Side-chain choices for a minibinder against a Flavobacteriales DUF6705 protein

The surface covered by this binder was a stretch of beta sheet and its flanking loops on a DUF6705 domain-containing protein from Flavobacteriales. The strands were rich in glycine and polar residues, while the loops mixed charged and aromatic side chains.

Target sequence: MKNILVIILALSINQLLGQNCTSYTEVPLRTWTDIPENQCYYLKDIDNEFVDYSGTWKGTWNNKTIYITFSKVSAHYDDFDKYYEDVLIGKFKVLDMSGGVLFDNTNSSAKPKIRGGGPVKDQSKYSFSYTDRDICNIGGRIEISFSNPSKTQLNWKYSQDSQMIYPSCPYYGSANFPEALPKSTVLTKQ

Starting minibinder, 63 residues: KQTFYDGNLKITTMLVDVDIRPDIVLFEYAARIYDLKTGSVTRAEIFVFIDKKGKVEVNVRYR

Backbone model:
């Protein structure tokens, strides 16, 4: 019995020690080598790539308008890799032709549906995963890149995964299964 | 964390969510896919759907 309690306490102590960095070992966001766990490493946007992506972008498709806001989260702790990193997140609002709101998570405190994965190696692109728990966990991969030198237009590509739609999904068998995100479009900075 | 090998791939996973519904159980994993030949690492999310009959469907969502 005491040995089990000691193991639990040791695990708890290790967690607390891993959470308290007085300083970081900063490495570039585009670091592809292995990064040590639990040593206060920080994959940082040293070159300020995120400043040009950040803000609100507008696009249209299928008589709908989307407003996507990208935001930087600084020094996010990654529980998997046990280091810190700068990431982008995305929140969006989708309007119909008459300005009616179809989808809106811009003021949600829930986990973002669009979560940054990082720069694409050897390319001027940034990738996200998208998972929409309000639409039966559909989702896929999103990639963004600038389409012009002034960085006022973004290429947007969303590759939706094929997946089983289960019967308890509110939209199961619906003729009009919701589409919250365009597959391919160009976004304009607002 | 769990580790699996498939040919030249090493796949490390960590369970991050379980969603239990009347007709299905959904498991969400964070994943890292290591290509042992090239040394590259890919971030992924893995969704495992298990229905009442025990049918399993796996969806790998690259990040």
């Amino acid at each position: 019995m005491k040995n089990i309690l000691v193991i639990i306490l040791a695990l708890s102590i290790n967690q607390l020690l891993g959470q308290n960095c007085t300083s970081y070992t900063e490495v570039p966001l585009r670091t592809w080598t292995d990064i040590p766990e639990n040593q206060c490493y920080y994959l940082k946007d040293i070159d300020n790539e995120f400043v040009d992506y950040s803000g609100t972008w507008k696009g249209t498709w299928n008589n709908k308008t989307i407003y996507i806001t990208f935001s930087k989260v600084s020094a996010h702790y990654d529980d998997f890799d046990k280091y810190y990193e700068d990431v982008l997140i995305g929140k969006f609002k989708v309007l119909d032709m008459s300005g009616g709101v179809l989808f809106d998570n811009t003021n949600s405190s829930a986990k973002p549906k669009i979560r940054g994965g990082g720069p694409v190696k050897d390319q001027s692109k940034y990738s996200f995963s998208y998972t929409d728990r309000d639409i039966c966990n559909i989702g896929g991969r999103i990639e963004i890149s600038f389409s012009n030198p002034s960085k006022t237009q973004l290429n947007w590509k969303y590759s939706q995964d094929s997946q089983m739609i289960y019967p308890s999904c509110p939209y199961y068998g619906s003729a009009n299964f919701p589409e919250a995100l365009p597959k391919s479009t160009v976004l304009t900075k607002q | 964390k769990q580790t699996f090998y498939d040919g030249n791939l090493k796949i490390t996973t960590m369970l991050v969510d379980v969603d239990i519904r009347p007709d299905i159980v959904l498991f969400e994993y964070a994943a890292r896919i290591y290509d042992l030949k090239t040394g590259s690492v890919t971030r992924a999310e893995i969704f495992v759907f298990i229905d009442k009959k025990g049918k399993v469907e796996v969806n790998v969502r690259y990040r």

All structures and binding outcomes here were computed, not measured. Each candidate was made from the incumbent, meaning the best design up to that point, and compared with it.

1. The first candidate was R43Y/E45D/E57N. Binder R43 had formed salt bridges with target D78, D81 and E85 and a hydrogen bond to Y83; E45 had engaged target R115 and S129, and E57 had rested on target M164. In silico, affinity was about unchanged, and the edits were dropped. D45 and N57 kept their partners, while Y43 kept only target Y83. The lost salt bridges may have been offset by new ones from binder R32 to target D34 and E37.

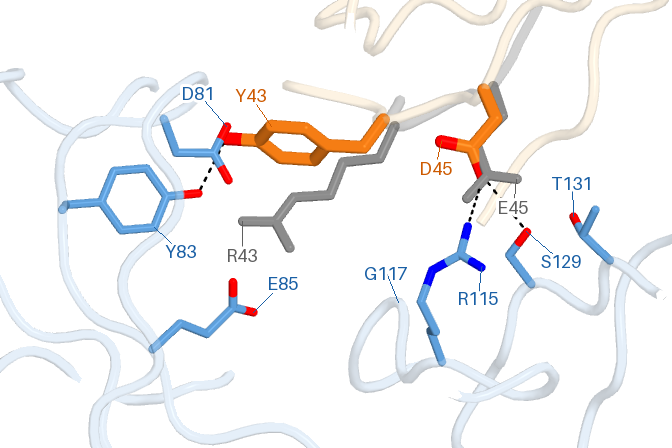
R43Y and E45D near target D81, Y83, E85 and R115, with old side chains gray, new ones orange and target residues blue. In every panel, a dashed line is a polar contact in that particular model; the discussion ignores those that don't recur across predictions.

2. R61W replaced a strand 5 arginine that had lain over target G139 and G140, paired with D161, and hydrogen-bonded to T131, Q163 and the N137 backbone. This variant lost a great deal of predicted affinity. The tryptophan lay against target G117, S127, F128, S129 and R141 instead, which apparently could not make up for the polar network.

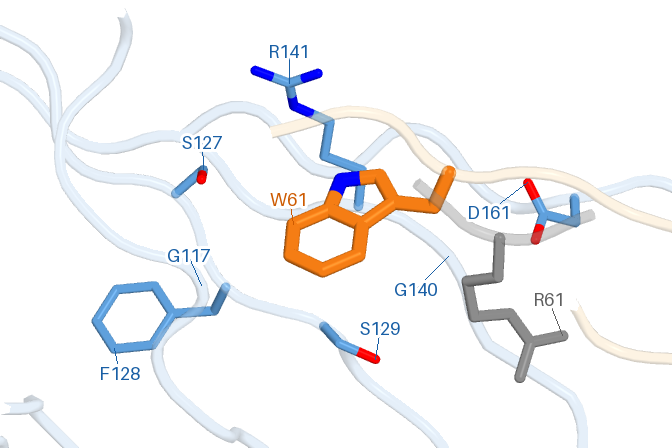
R61W with target G117, S127, F128, S129, R141 and D161.

3. K1A/D17E/R61Q changed the same arginine along with binder K1, which had touched target E37 and F80, and D17, which had no regular partner. With these edits, the target was expected to be held more weakly. The binder shifted, E17 paired with target R133, A1 made a backbone hydrogen bond with target N14, and Q61 merely rested against target D161 and Q163. Either lost positive charge could have mattered, but the edits were not separated.

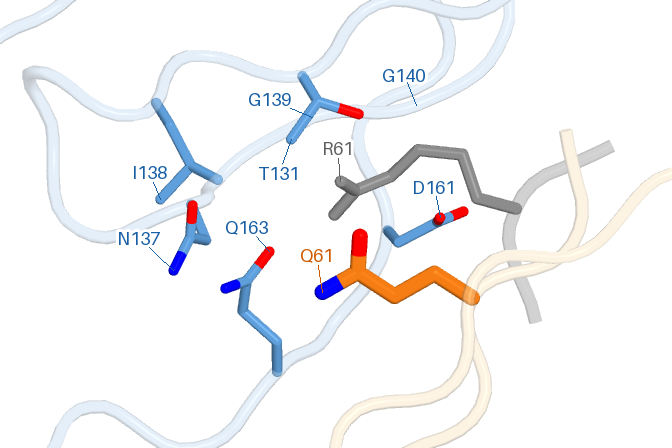
R61Q with target T131, N137, D161 and Q163.

4. R61Y put a phenol where the arginine had bridged to target D161. Modelled binding was diminished. The tyrosine hydrogen-bonded to target D161 and the G140 backbone, suggesting that a neutral donor was an incomplete substitute for a charged one.

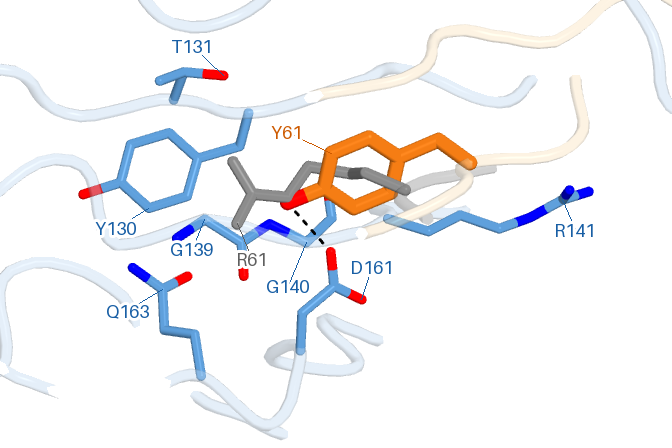
R61Y with target T131, G140 and D161.

5. M14I altered a strand 2 methionine that had leaned on target F80. The computed verdict was a loss. Isoleucine still reached the ring, but binder K1 lost its hydrogen bond to the F80 backbone. A stiffer, beta-branched side chain may have fitted this loop less comfortably.

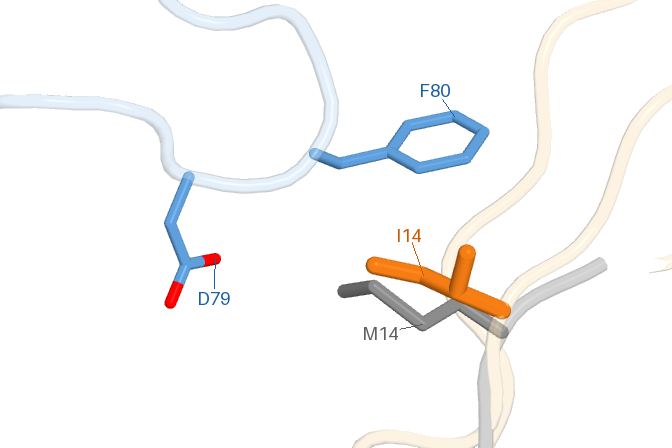
M14I beside target D79 and F80.

6. D17A removed a strand 2 carboxylate with no persistent target contact. The prediction was rough parity, so the incumbent stayed. Alanine found no partner either, consistent with a position that contributed little in this pose.

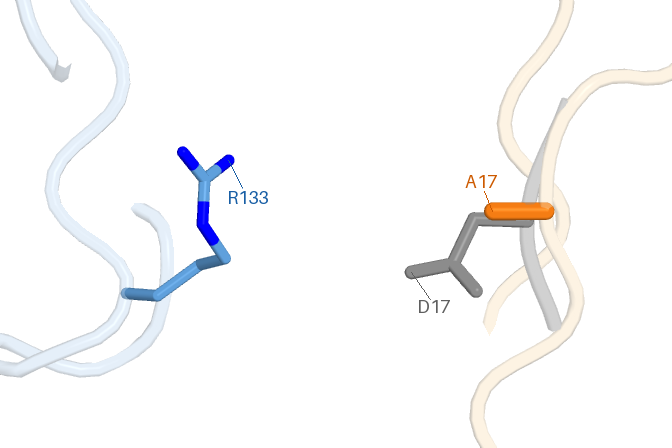
D17A with target R133.

7. R61T shortened the side chain that had spanned target T131, G139, G140 and D161. In silico, it lowered affinity. Threonine touched target G140 and R141 and hydrogen-bonded to D161, but presumably lacked the reach and charge to replace arginine.

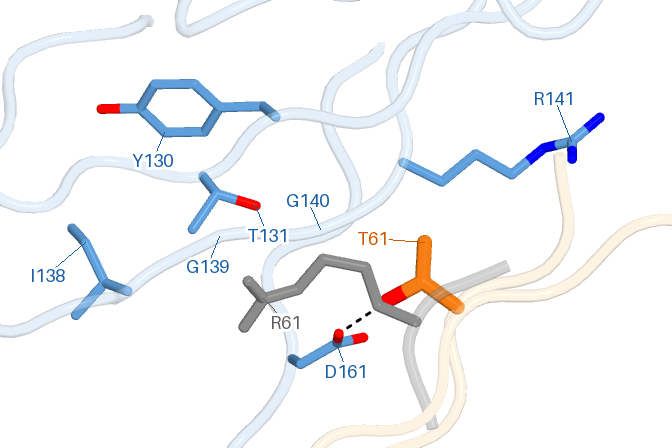
R61T with target T131, G140, R141 and D161.

8. F47T exchanged a strand 4 phenylalanine that had sat against target T131. The variant gained predicted affinity and became the incumbent. Threonine made no lasting target contact, and binder R43 lost its bridge to target D81, so the contacts did not explain the gain. Possibly the bulky ring had suited this polar patch poorly.

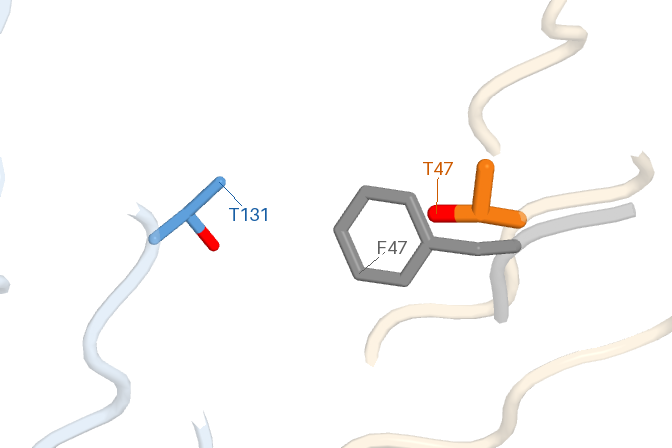
F47T beside target T131.

9. S40E changed a strand 4 serine that had no consistent partner. The target was predicted to be held more tightly, and the edit was carried forward with F47T. Glutamate formed a salt bridge with target K121, the likeliest source of the gain, although contacts also changed elsewhere, with binder D19 reaching target N137 and binder Y34 meeting target D34.

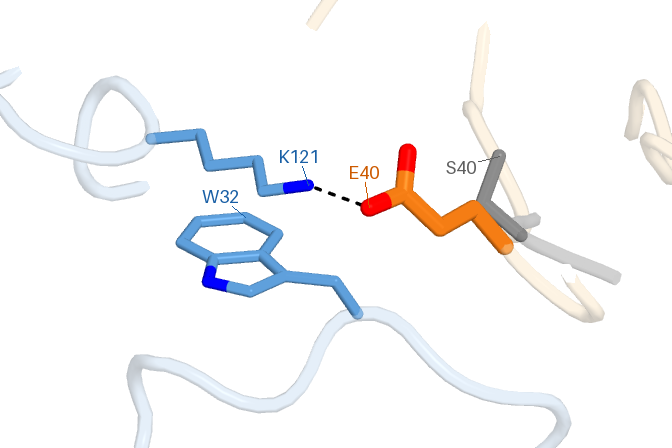
S40E near target W32 and K121, with the old binder laid onto the new pose.

10. D17E/D19E/K55R preserved each charge. In the incumbent, binder D17 and D19 both paired with target R133, D19 also bonded to target N137, and binder K55 lay against target M164. Predicted binding was diminished. The longer side chains kept all those partners, leaving the cause unclear, though binder I24 lost touch with target M164.

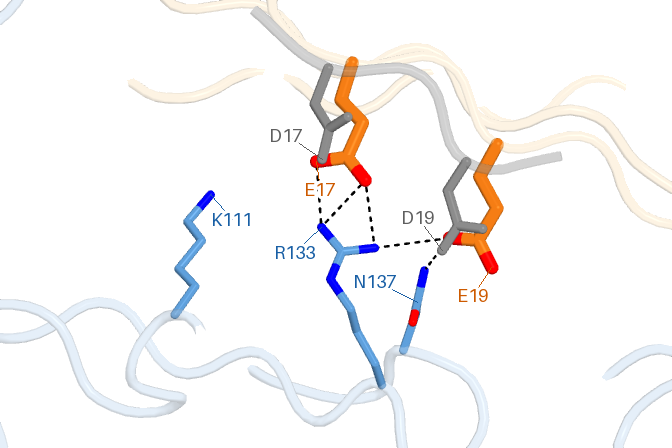
D17E and D19E with target K111, R133 and N137.

11. R21Q/P22N/Y34R came next. Binder R21 had hydrogen-bonded to target N137 near the like-charged R133, while P22 had touched target S168 and Y34 target D34. The computed verdict was a large loss. R34 gained a salt bridge to target D34, but Q21 and N22 only grazed the surface, and binder D19 lost its bridge to target R133. Removing proline may have loosened the binder's loop, though no single edit could be blamed.

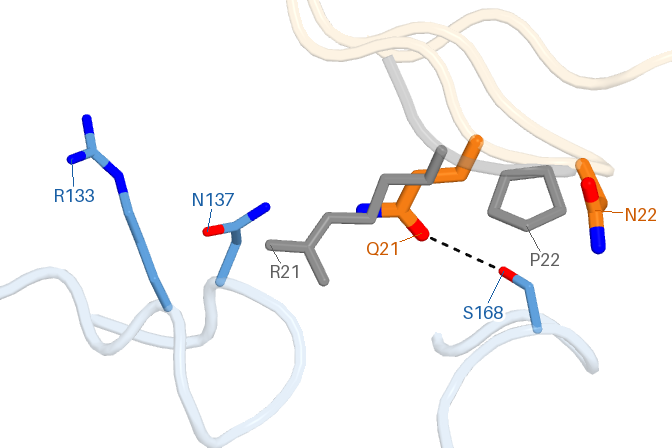
R21Q and P22N with target R133, N137 and S168.

12. D19M/Y34L/F49L replaced binder D19, which had engaged target R133 and N137; Y34, which had touched target D34; and F49, which had touched target Q163. Predicted affinity rose, and all three edits joined the incumbent. M19 lay against target N137, L34 only brushed target D34, and L49 reached both Q163 and M164 on the target. Better aliphatic packing was a plausible reason, but the credit belonged to the set.

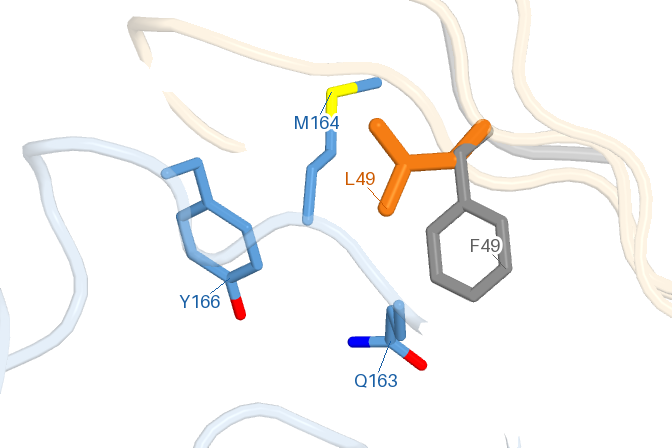
F49L with target Q163, M164 and Y166.

13. V41E altered a strand 4 valine that had shared a backbone hydrogen bond with target W32 and nestled against T33 and D34. In silico, affinity fell sharply. Glutamate held none of these contacts. Repulsion from target D34 may have contributed, as may the loss of a compact residue that favors strand geometry.

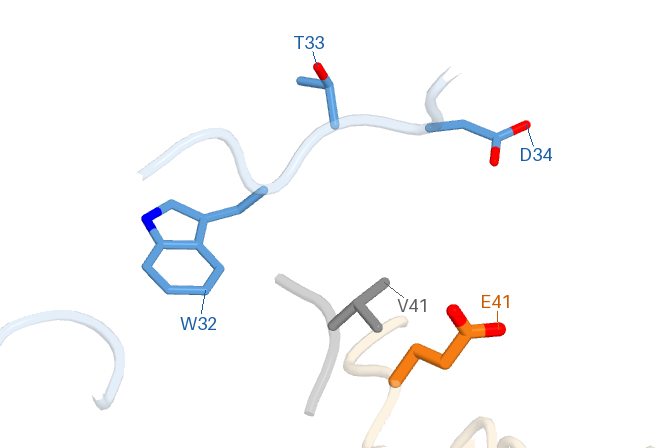
V41E with target W32, T33 and D34.

14. K1M/A30D/V41R changed that valine together with binder K1 and A30, both of which had touched target F80, with K1 also bridging to target E37. The variant lost predicted affinity. In a shifted pose, M1 and D30 still met F80, while R41 touched target D34 without the backbone bond to W32. Both charged replacements at position 41 had thus lost that bond, hinting that valine's shape mattered, though the other edits could also have hurt.

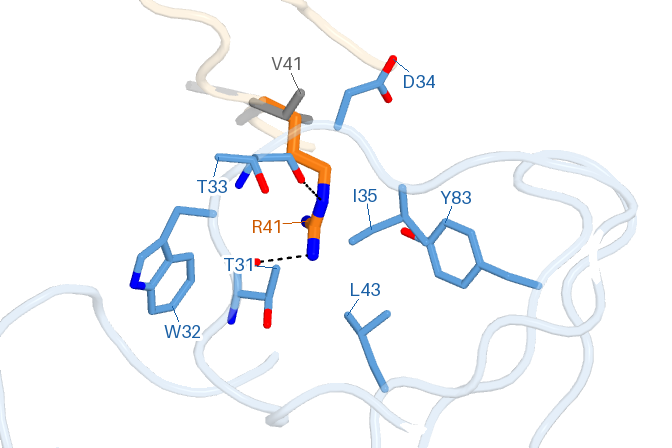
V41R with target W32, T33, D34 and Y83.

15. R43P removed the arginine that had engaged target D81, E85 and Y83. The modelled hold on the target weakened. Proline found no stable partner, and nearby binder V41 lost its backbone bond to target W32. Since the earlier candidate containing R43Y had shed the salt bridges at no clear cost, distortion of strand 4 or loss of the Y83 bond seemed the likelier cause.

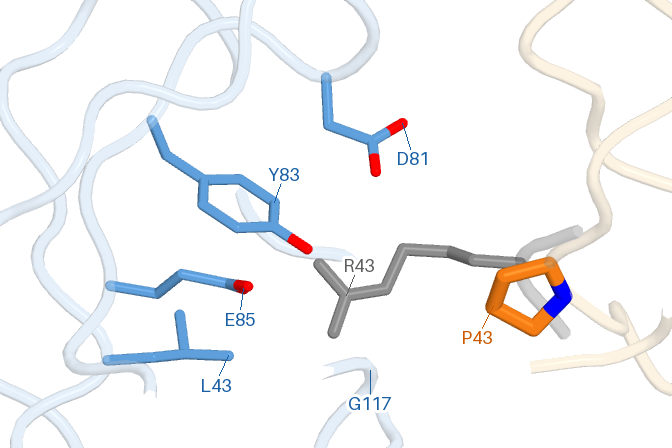
R43P with target D81, Y83 and E85.

16. E40V replaced the glutamate that had lain along target K121 and paired with its charge. Predicted binding was greatly diminished. The variant could not be placed reliably on the target, so there were no new contacts to interpret. Losing the charge pair was a reasonable suspect.

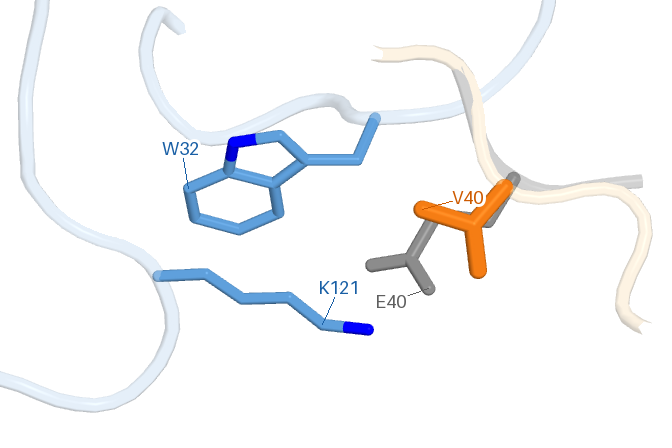
E40V near target W32 and K121, with the variant laid onto the earlier design's pose.

17. R61L revisited the arginine, which by now hydrogen-bonded to target S129, T131 and the Y130 backbone while still bridging to D161. The computed verdict was a loss. Leucine made only packing contacts, with target S129, G140 and R141. The polar network apparently outweighed any repulsion between arginine and nearby target R115.

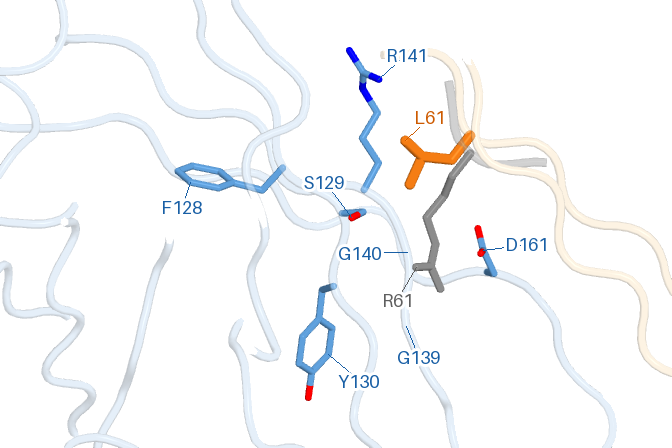
R61L with target S129, G140, R141 and D161.

18. E40D shortened the acid paired with target K121. Predicted affinity came out about level, and the incumbent kept E40. Aspartate preserved the salt bridge, which, alongside the serine and valine results, suggested that charge mattered more than length.

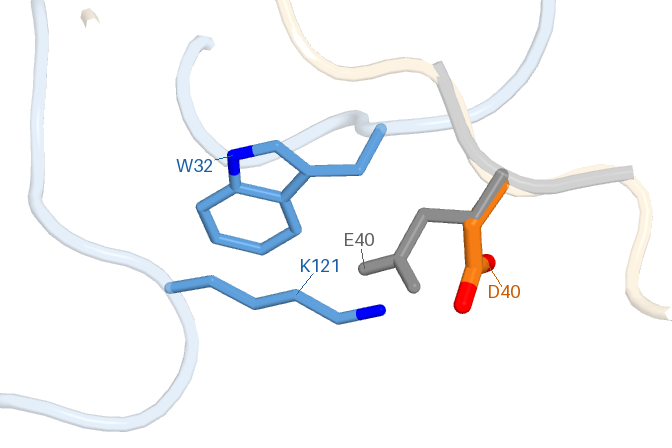
E40D with target W32 and K121.

The best design was candidate 12, which carried D19M/Y34L/S40E/F47T/F49L and ranked far above the start in predicted binding.

Final sequence: KQTFYDGNLKITTMLVDVMIRPDIVLFEYAARILDLKTGEVTRAEITVLIDKKGKVEVNVRYR

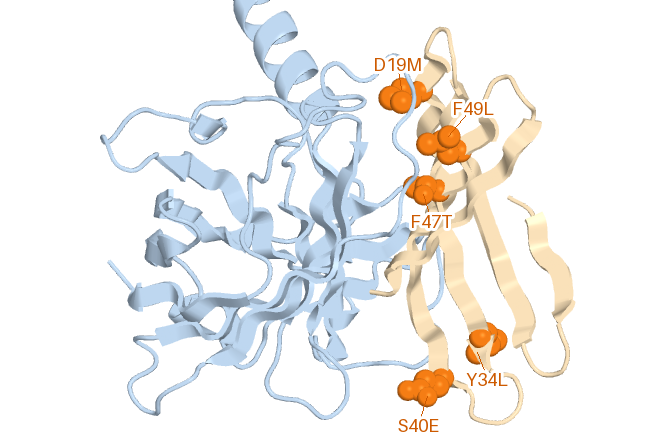
The final complex, with the target pale blue, the binder pale orange and side chains that differ from the start as orange spheres.

Taken together, the predictions favored a binder with arginine at position 61, reaching across target G139 and G140 to D161; an acid at 40, facing target K121; and valine at 41, with its backbone bonded to target W32. Methionine was preferred to isoleucine at binder position 14, where it joined K1, T12, A30 and R32 around target F80. Threonine was preferred to phenylalanine at 47, and binder M19, L34 and L49 were favored as a group. The things to avoid, by the same predictions, were neutral replacements at 61, especially tryptophan, along with valine at 40, glutamate and possibly arginine at 41, proline at 43, and the combinations D17E/D19E/K55R and R21Q/P22N/Y34R.